# A minibinder for a phycobiliprotein lyase, mutation by mutation

The target is a phycobiliprotein lyase from Anthocerotibacteraceae.

Target sequence: MQDPKPFLEANVGRWLCQRSSYYLELGKDQGGKLEMTVQWLEPTDPIAQQLALDPTQTLGGLTLSWKGTLALETRPYLGTSTFLLAHPQTGAGLLYALHGQTTLQGHYRLEGEALTLILNQGEFASEERIWFGGPNLRLRALTVKRGGGWSMVSFFSEIRAQPPADN

Starting binder: MSFRNFASYFNSLSEEKQEKLMKELVEGVYKDSKKKLEKLPEEEAEKIADIFYYLFKKYLKGLLKK

Backbone model:
Amino acid sequence: MQDPKPFLEANVGRWLCQRSSYYLELGKDQGGKLEMTVQWLEPTDPIAQQLALDPTQTLGGLTLSWKGTLALETRPYLGTSTFLLAHPQTGAGLLYALHGQTTLQGHYRLEGEALTLILNQGEFASEERIWFGGPNLRLRALTVKRGGGWSMVSFFSEIRAQPPADN
Amino acid sequence: MSFRNFASYFNSLSEEKQEKLMKELVEGVYKDSKKKLEKLPEEEAEKIADIFYYLFKKYLKGLLKK
Repeated sequence: MQDPKPFLEANVGRWLCQRSSYYLELGKDQGGKLEMTVQWLEPTDPIAQQLALDPTQTLGGLTLSWKGTLALETRPYLGTSTFLLAHPQTGAGLLYALHGQTTLQGHYRLEGEALTLILNQGEFASEERIWFGGPNLRLRALTVKRGGGWSMVSFFSEIRAQPPADN
Repeated sequence: MSFRNFASYFNSLSEEKQEKLMKELVEGVYKDSKKKLEKLPEEEAEKIADIFYYLFKKYLKGLLKK
């Protein structure tokens, strides 16, 4: 039985993120640059207890916060999200998420070198695949359905943040 | 080729074909990124965003030729 916890812990840290988003319903694309902070979420954390019916059946999760800019936008792009993963069965399990104040549920799968997070609520659905090119390079692909159709696909490349370089 | 043309084509497909195409797109980018990353030093990782943009455009171009 594959344990997703080591993979999840590899996400922890600060990441410099380059985002490329393609909005199918608008026929437009948009780049962006973000700073992403990822922290481990213990099952005993109050947020975890808010999200799951039985947090003792979870292995933990991640909290994420980001800030940055999107092309052609003047306002900062800010956000938070939280993922909480139930214990796996055959490399998969229940997934709980909090995006802002909205709770979502779904499932996850760990398939070799990649983790897939799947969320659903009404006609909203998202699927995010996460993989690493090395310990300091994190990659993501996100697809979103809204209103019964494909809304967006985004790709993220994320480099683990380091102190300012001195030669 | 423009993304607007791809979006119009994509939106004209049945739900089943849209699902298949999106899965193929994401899987293609995933596999191609792994191949290219095997040959990049970690200190050059800042070029990764250009790789995704390049791969996505290349994949779209291939789809529209067919």

All structures and effects on binding described here are computational predictions, and none was measured.

## Helices 2 and 3 against the target's strands

Carrying M22I+A45V+A49N, the complex was predicted to be more stable than the starting one. In helix 2, M22 had lain against the target's T143, W150 and V153, whereas I22 touched T143 and L24. In helix 3, position 45 shifted from the target's I159 to L137. A49 had only rested against the target's Q18, but N49 hydrogen-bonded to both Q18 and S157. An amide suits those polar partners, though the gain cannot be assigned to any one mutation. This variant became the template.

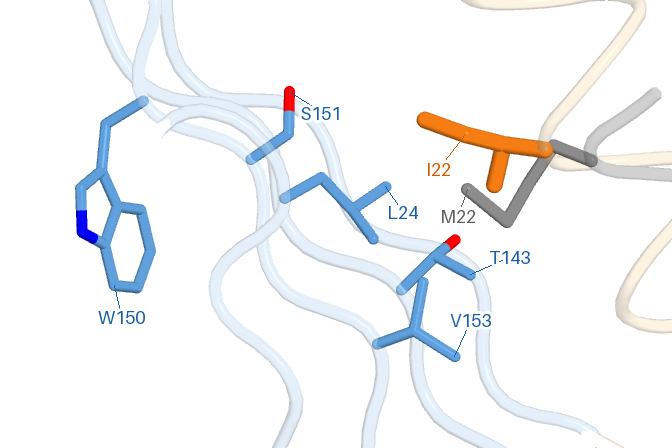
M22I beside the target's L24, T143, W150 and V153, with the old side chain gray, the new one orange and target residues blue. In every panel, a dashed line is a polar contact in that particular model; a bond that most other predictions lack is treated as absent in the text.

## The binder's N-terminal loop and its partners

Per the model, F3L+E19D+E46K probably lowered affinity sharply. In the template, F3 lay along the target's Y22, L24, G27 and K28, E19 in helix 2 formed a salt bridge with the target's K145, and E46 in helix 3 had no lasting contact. The variant could not be placed reliably on the target, leaving no new contacts to compare.

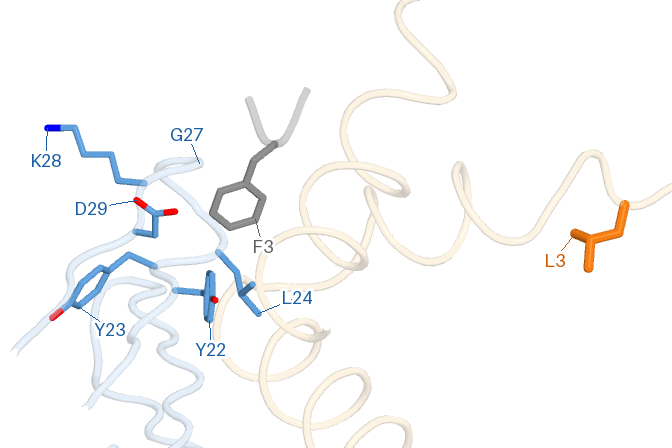
F3L, with the variant laid onto the template's pose, near the target's Y22, L24, G27 and K28.

The F6K variant was predicted to bind more strongly than the template. The loop's F6 had only grazed the target's L24, and K6 similarly brushed Y22. Elsewhere, the binder's Q18, L25 and S33 gained contacts with the target's W150, F155 and W131 respectively, while F3 lost part of its footing. Replacing an underused hydrophobic ring with a water-friendly lysine may have let the binder settle differently. This became the new template.

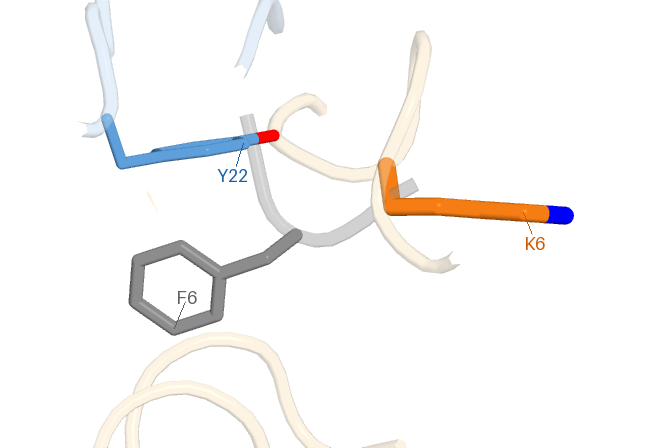
F6K beside the target's Y22, with the previous binder laid onto the new pose.

The computed verdict on F3L+R4E+E19D was much weaker binding. F3 had rested against the target's Y22 and made a backbone hydrogen bond to it, but L3 moved to G27 and D29. Position 4 stayed peripheral. D19 kept E19's contact with the target's W150, adding a hydrogen bond to it and a salt bridge with K145. Both variants containing F3L and E19D fared badly, but neither separated the two.

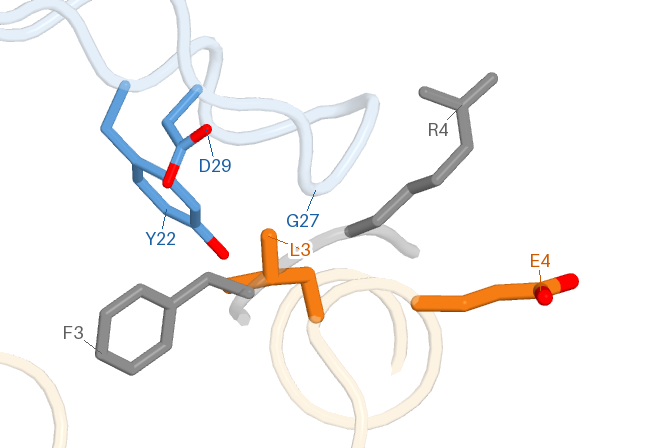
F3L and R4E near the target's Y22, G27 and D29.

## Further along helices 2 and 3

With Y59L, the modelled complex appeared far less stable than the template. Neither residue at this helix 3 position kept steady contact with the target, so direct contacts do not explain the result. The binder's F10, Q18 and I22 all lost the target's W150, suggesting that the tyrosine may help hold the helices in position.

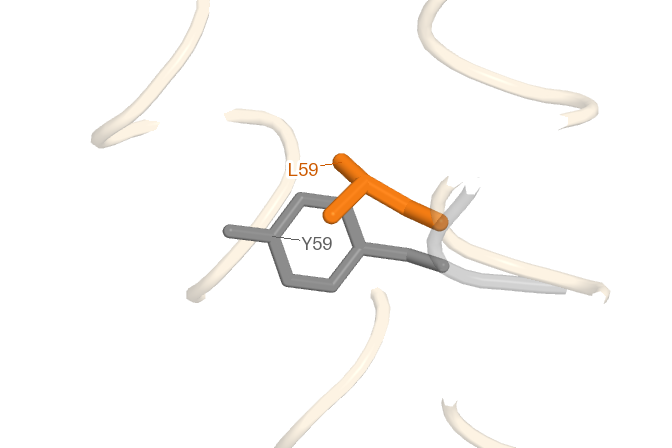
Y59L, with no target residue close enough to be drawn.

S33M+E46F+Y53S probably cut affinity steeply, according to the model. In helix 2, S33 had hydrogen-bonded to the target's W131, whereas M33, lacking a hydroxyl, leaned on L139. In helix 3, E46 lost its faint contact with the target's I159, and Y53 its light touch on Q18 and S20. The lost hydrogen bond is one possible cause among several.

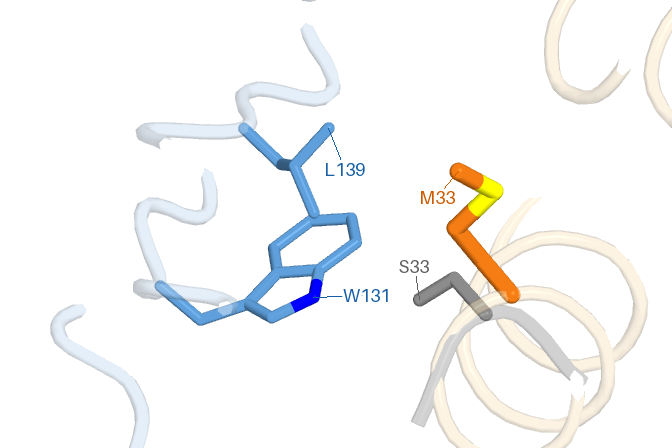
S33M beside the target's W131 and L139.

## Helix 1 and the target's L24 loop

The N11K variant was expected to bind much more weakly than the template. The binder's N11 had hydrogen-bonded to the backbone of the target's L24. K11 lay against the target's E25 without forming a salt bridge, and several contacts with W150 disappeared. A short amide seems better suited to holding this loop's backbone than a long, flexible lysine.

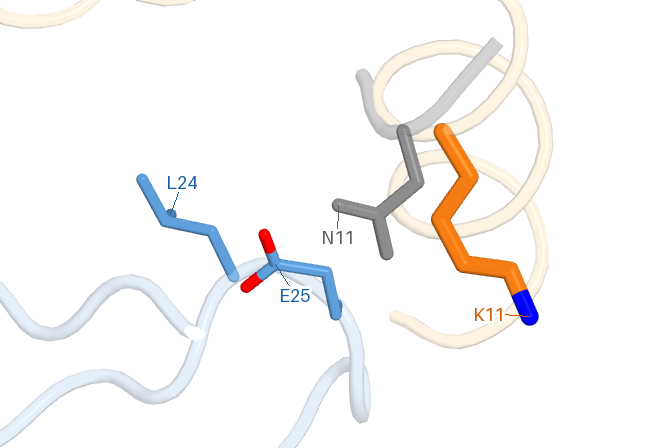
N11K beside the target's L24 and E25.

For F10I, predicted binding worsened greatly. The F10 ring had spanned the target's L24 and W150, while I10 held steady contact with neither. Isoleucine is hydrophobic too, but its shorter, branched shape probably could not reach across that gap.

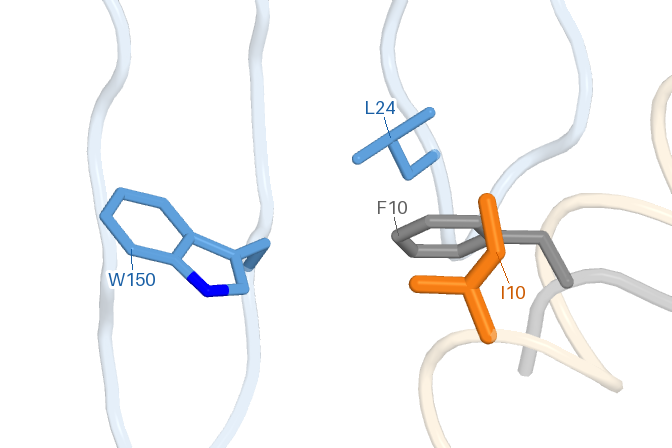
F10I with the target's L24 and W150.

## Across the target's strands

Carrying E15K+V26K+N49L, the complex appeared far less stable in the prediction. In helix 2, E15K reversed a charge and broke a salt bridge with the target's K145. V26 had only skimmed the strands, and K26 formed a salt bridge with the target's E127. L49 lay against the target's S157 and I159, giving up N49's hydrogen bonds to Q18 and S157. The new salt bridge apparently did not make up for the other changes.

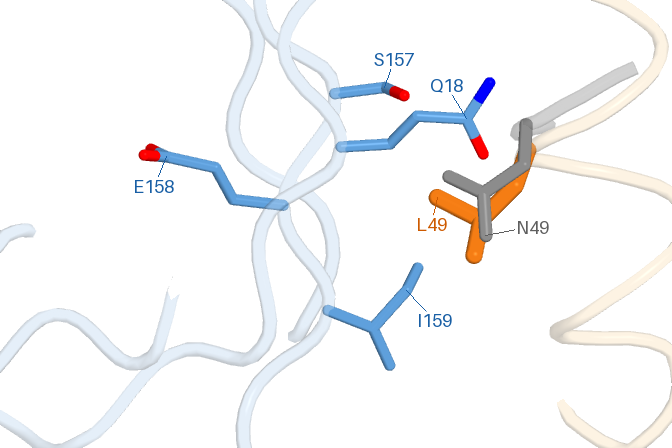
N49L among the target's Q18, S157, E158 and I159.

Per the model, I48V probably left affinity about the same. From helix 3, I48 touched the target's L137, L139, S157 and I159, while the shorter valine kept only L137 and I159. A smaller branched hydrophobic side chain therefore seems sufficient here. The template retained isoleucine.

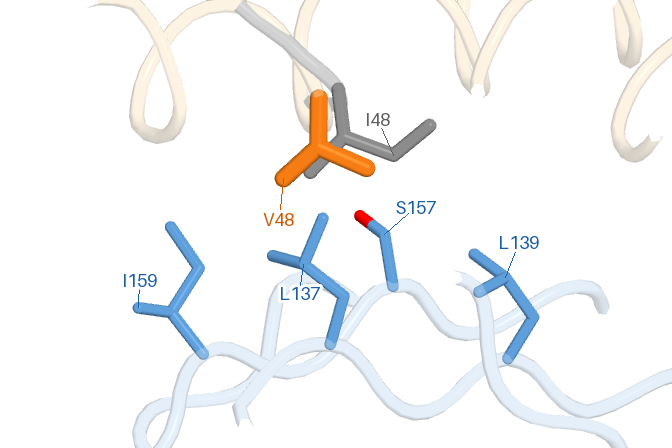
I48V among the target's L137, L139, S157 and I159.

The F10N+V29S+Y30E variant was predicted to bind far more weakly. In the template, F10 met the target's L24 and W150, V29 met F155, and Y30 lay over A114, R129 and W131. The variant had no dependable binding pose. Making all these side chains more polar probably removed too much hydrophobic surface, though their separate effects are unknown.

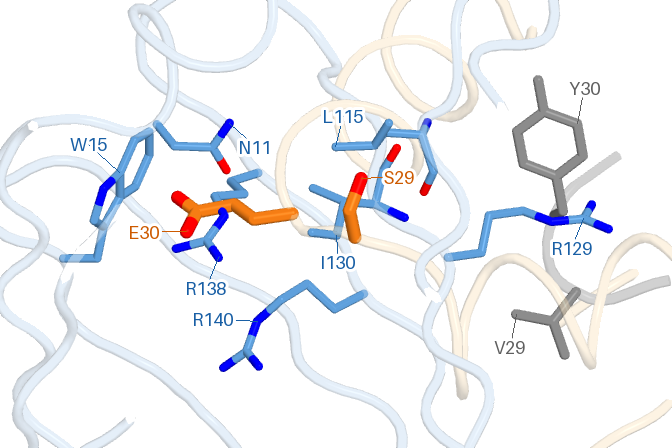
Y30E and V29S, with the variant laid onto the template's pose, near target residues including R129, I130, R138 and R140.

## Around the target's W150

The computed call on F10W was weaker binding. W10 kept the contact with the target's L24 but exchanged phenylalanine's nonpolar contact with W150 for a hydrogen bond to its backbone. The drop was milder than with isoleucine, suggesting that this site prefers an aromatic ring, ideally one of phenylalanine's size.

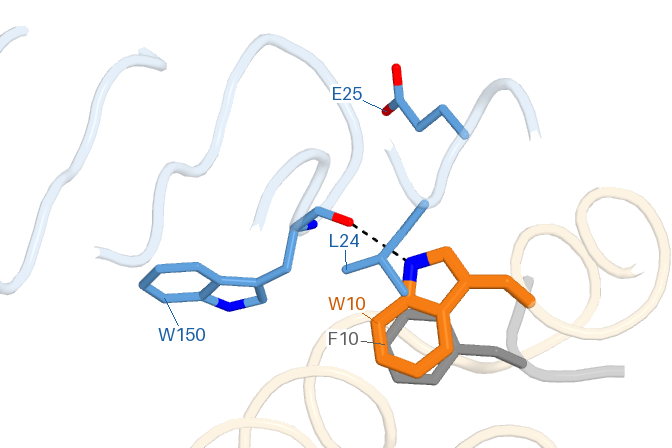
F10W beside the target's L24, E25 and W150.

With E19P, the modelled complex looked far less stable than the template. E19 had rested against the target's W150, whereas P19 made no lasting contact, and the neighbouring binder residue Q18 lost W150 too. Proline lacks the backbone NH used in helical hydrogen bonding, so it may also have distorted helix 2.

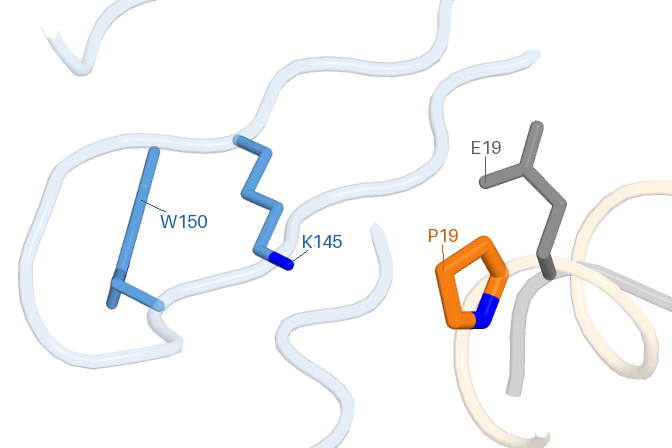
E19P near the target's K145 and W150.

E19Q probably lowered affinity as well, the model indicated, though less severely. Q19 only brushed the target's K145, and W150 lost its contacts with binder positions 10, 18, 19 and 22. Glutamine is close to glutamate in size, so negative charge near K145 may matter, even though E19 formed no salt bridge in this template.

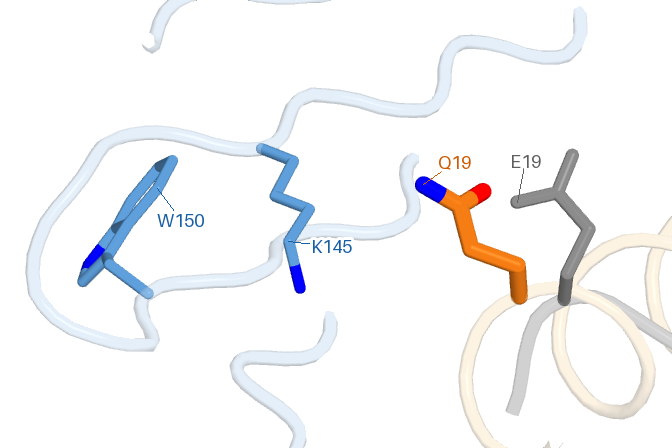
E19Q near the target's K145 and W150.

## From the N-terminal loop to the W131 patch

The N5E variant was expected to bind far more weakly than the template. The backbone of N5 had hydrogen-bonded to that of the target's G27, and E5 kept no steady contact. Glutamate has the same backbone groups, so the effect was presumably indirect, perhaps through a change in the shape of the binder's loop.

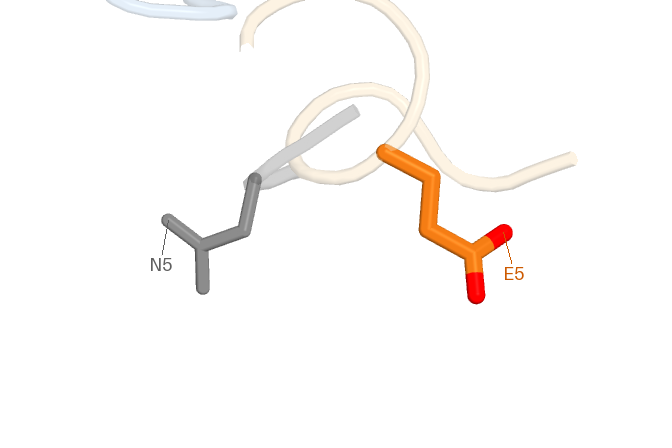
N5E, with the template laid onto the new pose and no target residue close enough to be drawn.

For F52Y, predicted binding fell steeply. From helix 3, F52 nestled among the target's W131, L139, F155, F156 and S157. Y52 kept these neighbours and added a hydrogen bond to the backbone of the target's R140, but the bond between the binder's S33 and W131 was lost. Fitting a hydroxyl into this largely hydrophobic site may have cost more than the new bond returned.

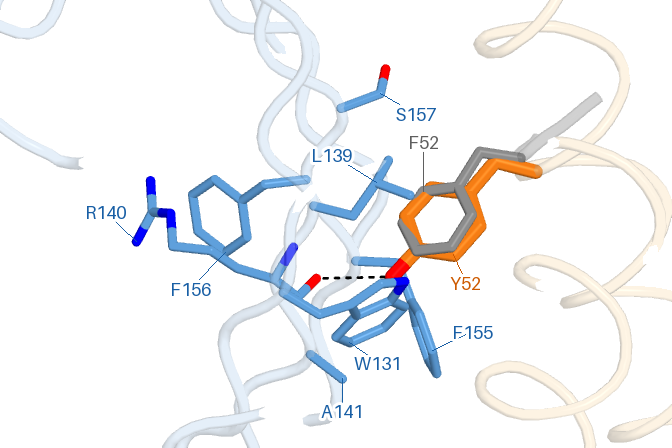
F52Y among the target's W131, L139, R140, F155, F156 and S157.

Carrying L37W, the complex was computed to be far less stable. L37, in helix 2, sat against the target's G133, and W37 reached L137 and L139 as well. Meanwhile, the binder's I48 lost L139, and N49 lost its backbone hydrogen bond to the target's Q18. The bulky ring may have crowded helix 3 out of its seat.

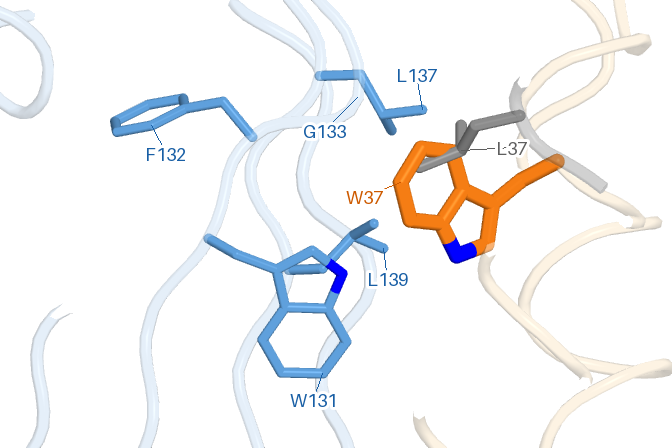
L37W beside the target's W131, G133, L137 and L139.

Per the model, E46W probably made little difference to affinity. Both glutamate and tryptophan merely grazed the target's I159, so this helix 3 position seems peripheral enough to accept very different chemistry. The template stayed unchanged.

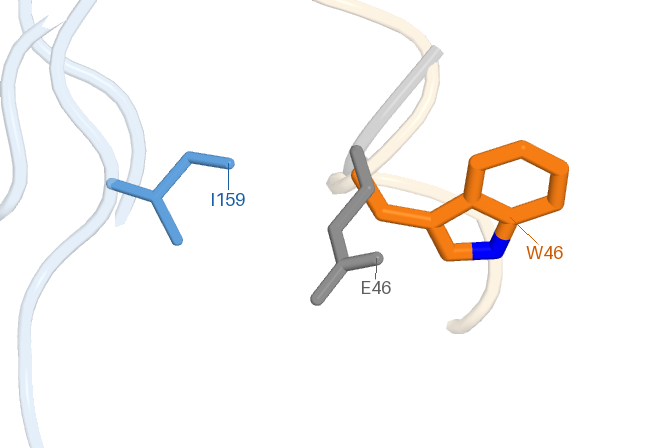
E46W beside the target's I159.

## The resulting interface

The best design carried F6K+M22I+A45V+A49N. It was predicted to bind far better than the starting binder, with a confidently modelled interface.

Final binder: MSFRNKASYFNSLSEEKQEKLIKELVEGVYKDSKKKLEKLPEEEVEKINDIFYYLFKKYLKGLLKK

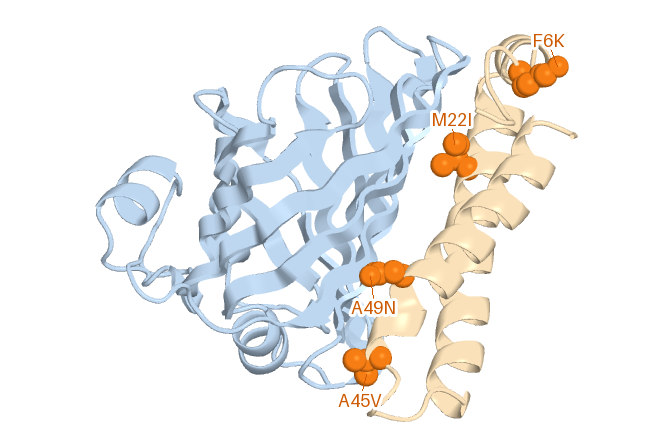
The whole final complex, with the target pale blue, the binder pale orange and side chains that differ from the start as orange spheres.

## What this target wants from a binder

The predictions favor closely fitted phenylalanines at binder position 10, between the target's L24 and W150, and at position 52, in the patch around W131, L139 and F155. Around these, they favor leucine over tryptophan at 37 and isoleucine or valine at 48. The binder's I22, V29, Y30 and F56 add further nonpolar contact, although none was tested alone.

Among polar residues, the predictions favor asparagine at 5 and 11, against the target's stretch from L24 to G27, and glutamate at 19, near W150 and K145. The best model also has hydrogen bonds from the binder's S33 to the target's W131 and from N49 to the target's Q18 and S157. Its salt bridges join the binder's E15, E27, K34 and K57 to the target's K145, R129, E113 and D29 respectively, though their individual worth is unknown. Away from close contact, lysine is favored over phenylalanine at 6 and tyrosine over leucine at 59, while 46 accepts glutamate or tryptophan.

The predictions argue against resizing the ring at 10, adding a hydroxyl at 52, putting proline at 19 or making the hydrophobic contact residues polar all at once. They also argue against adding contacts for their own sake, since an extra hydrogen bond or a bulkier side chain can come at the expense of the surrounding fit.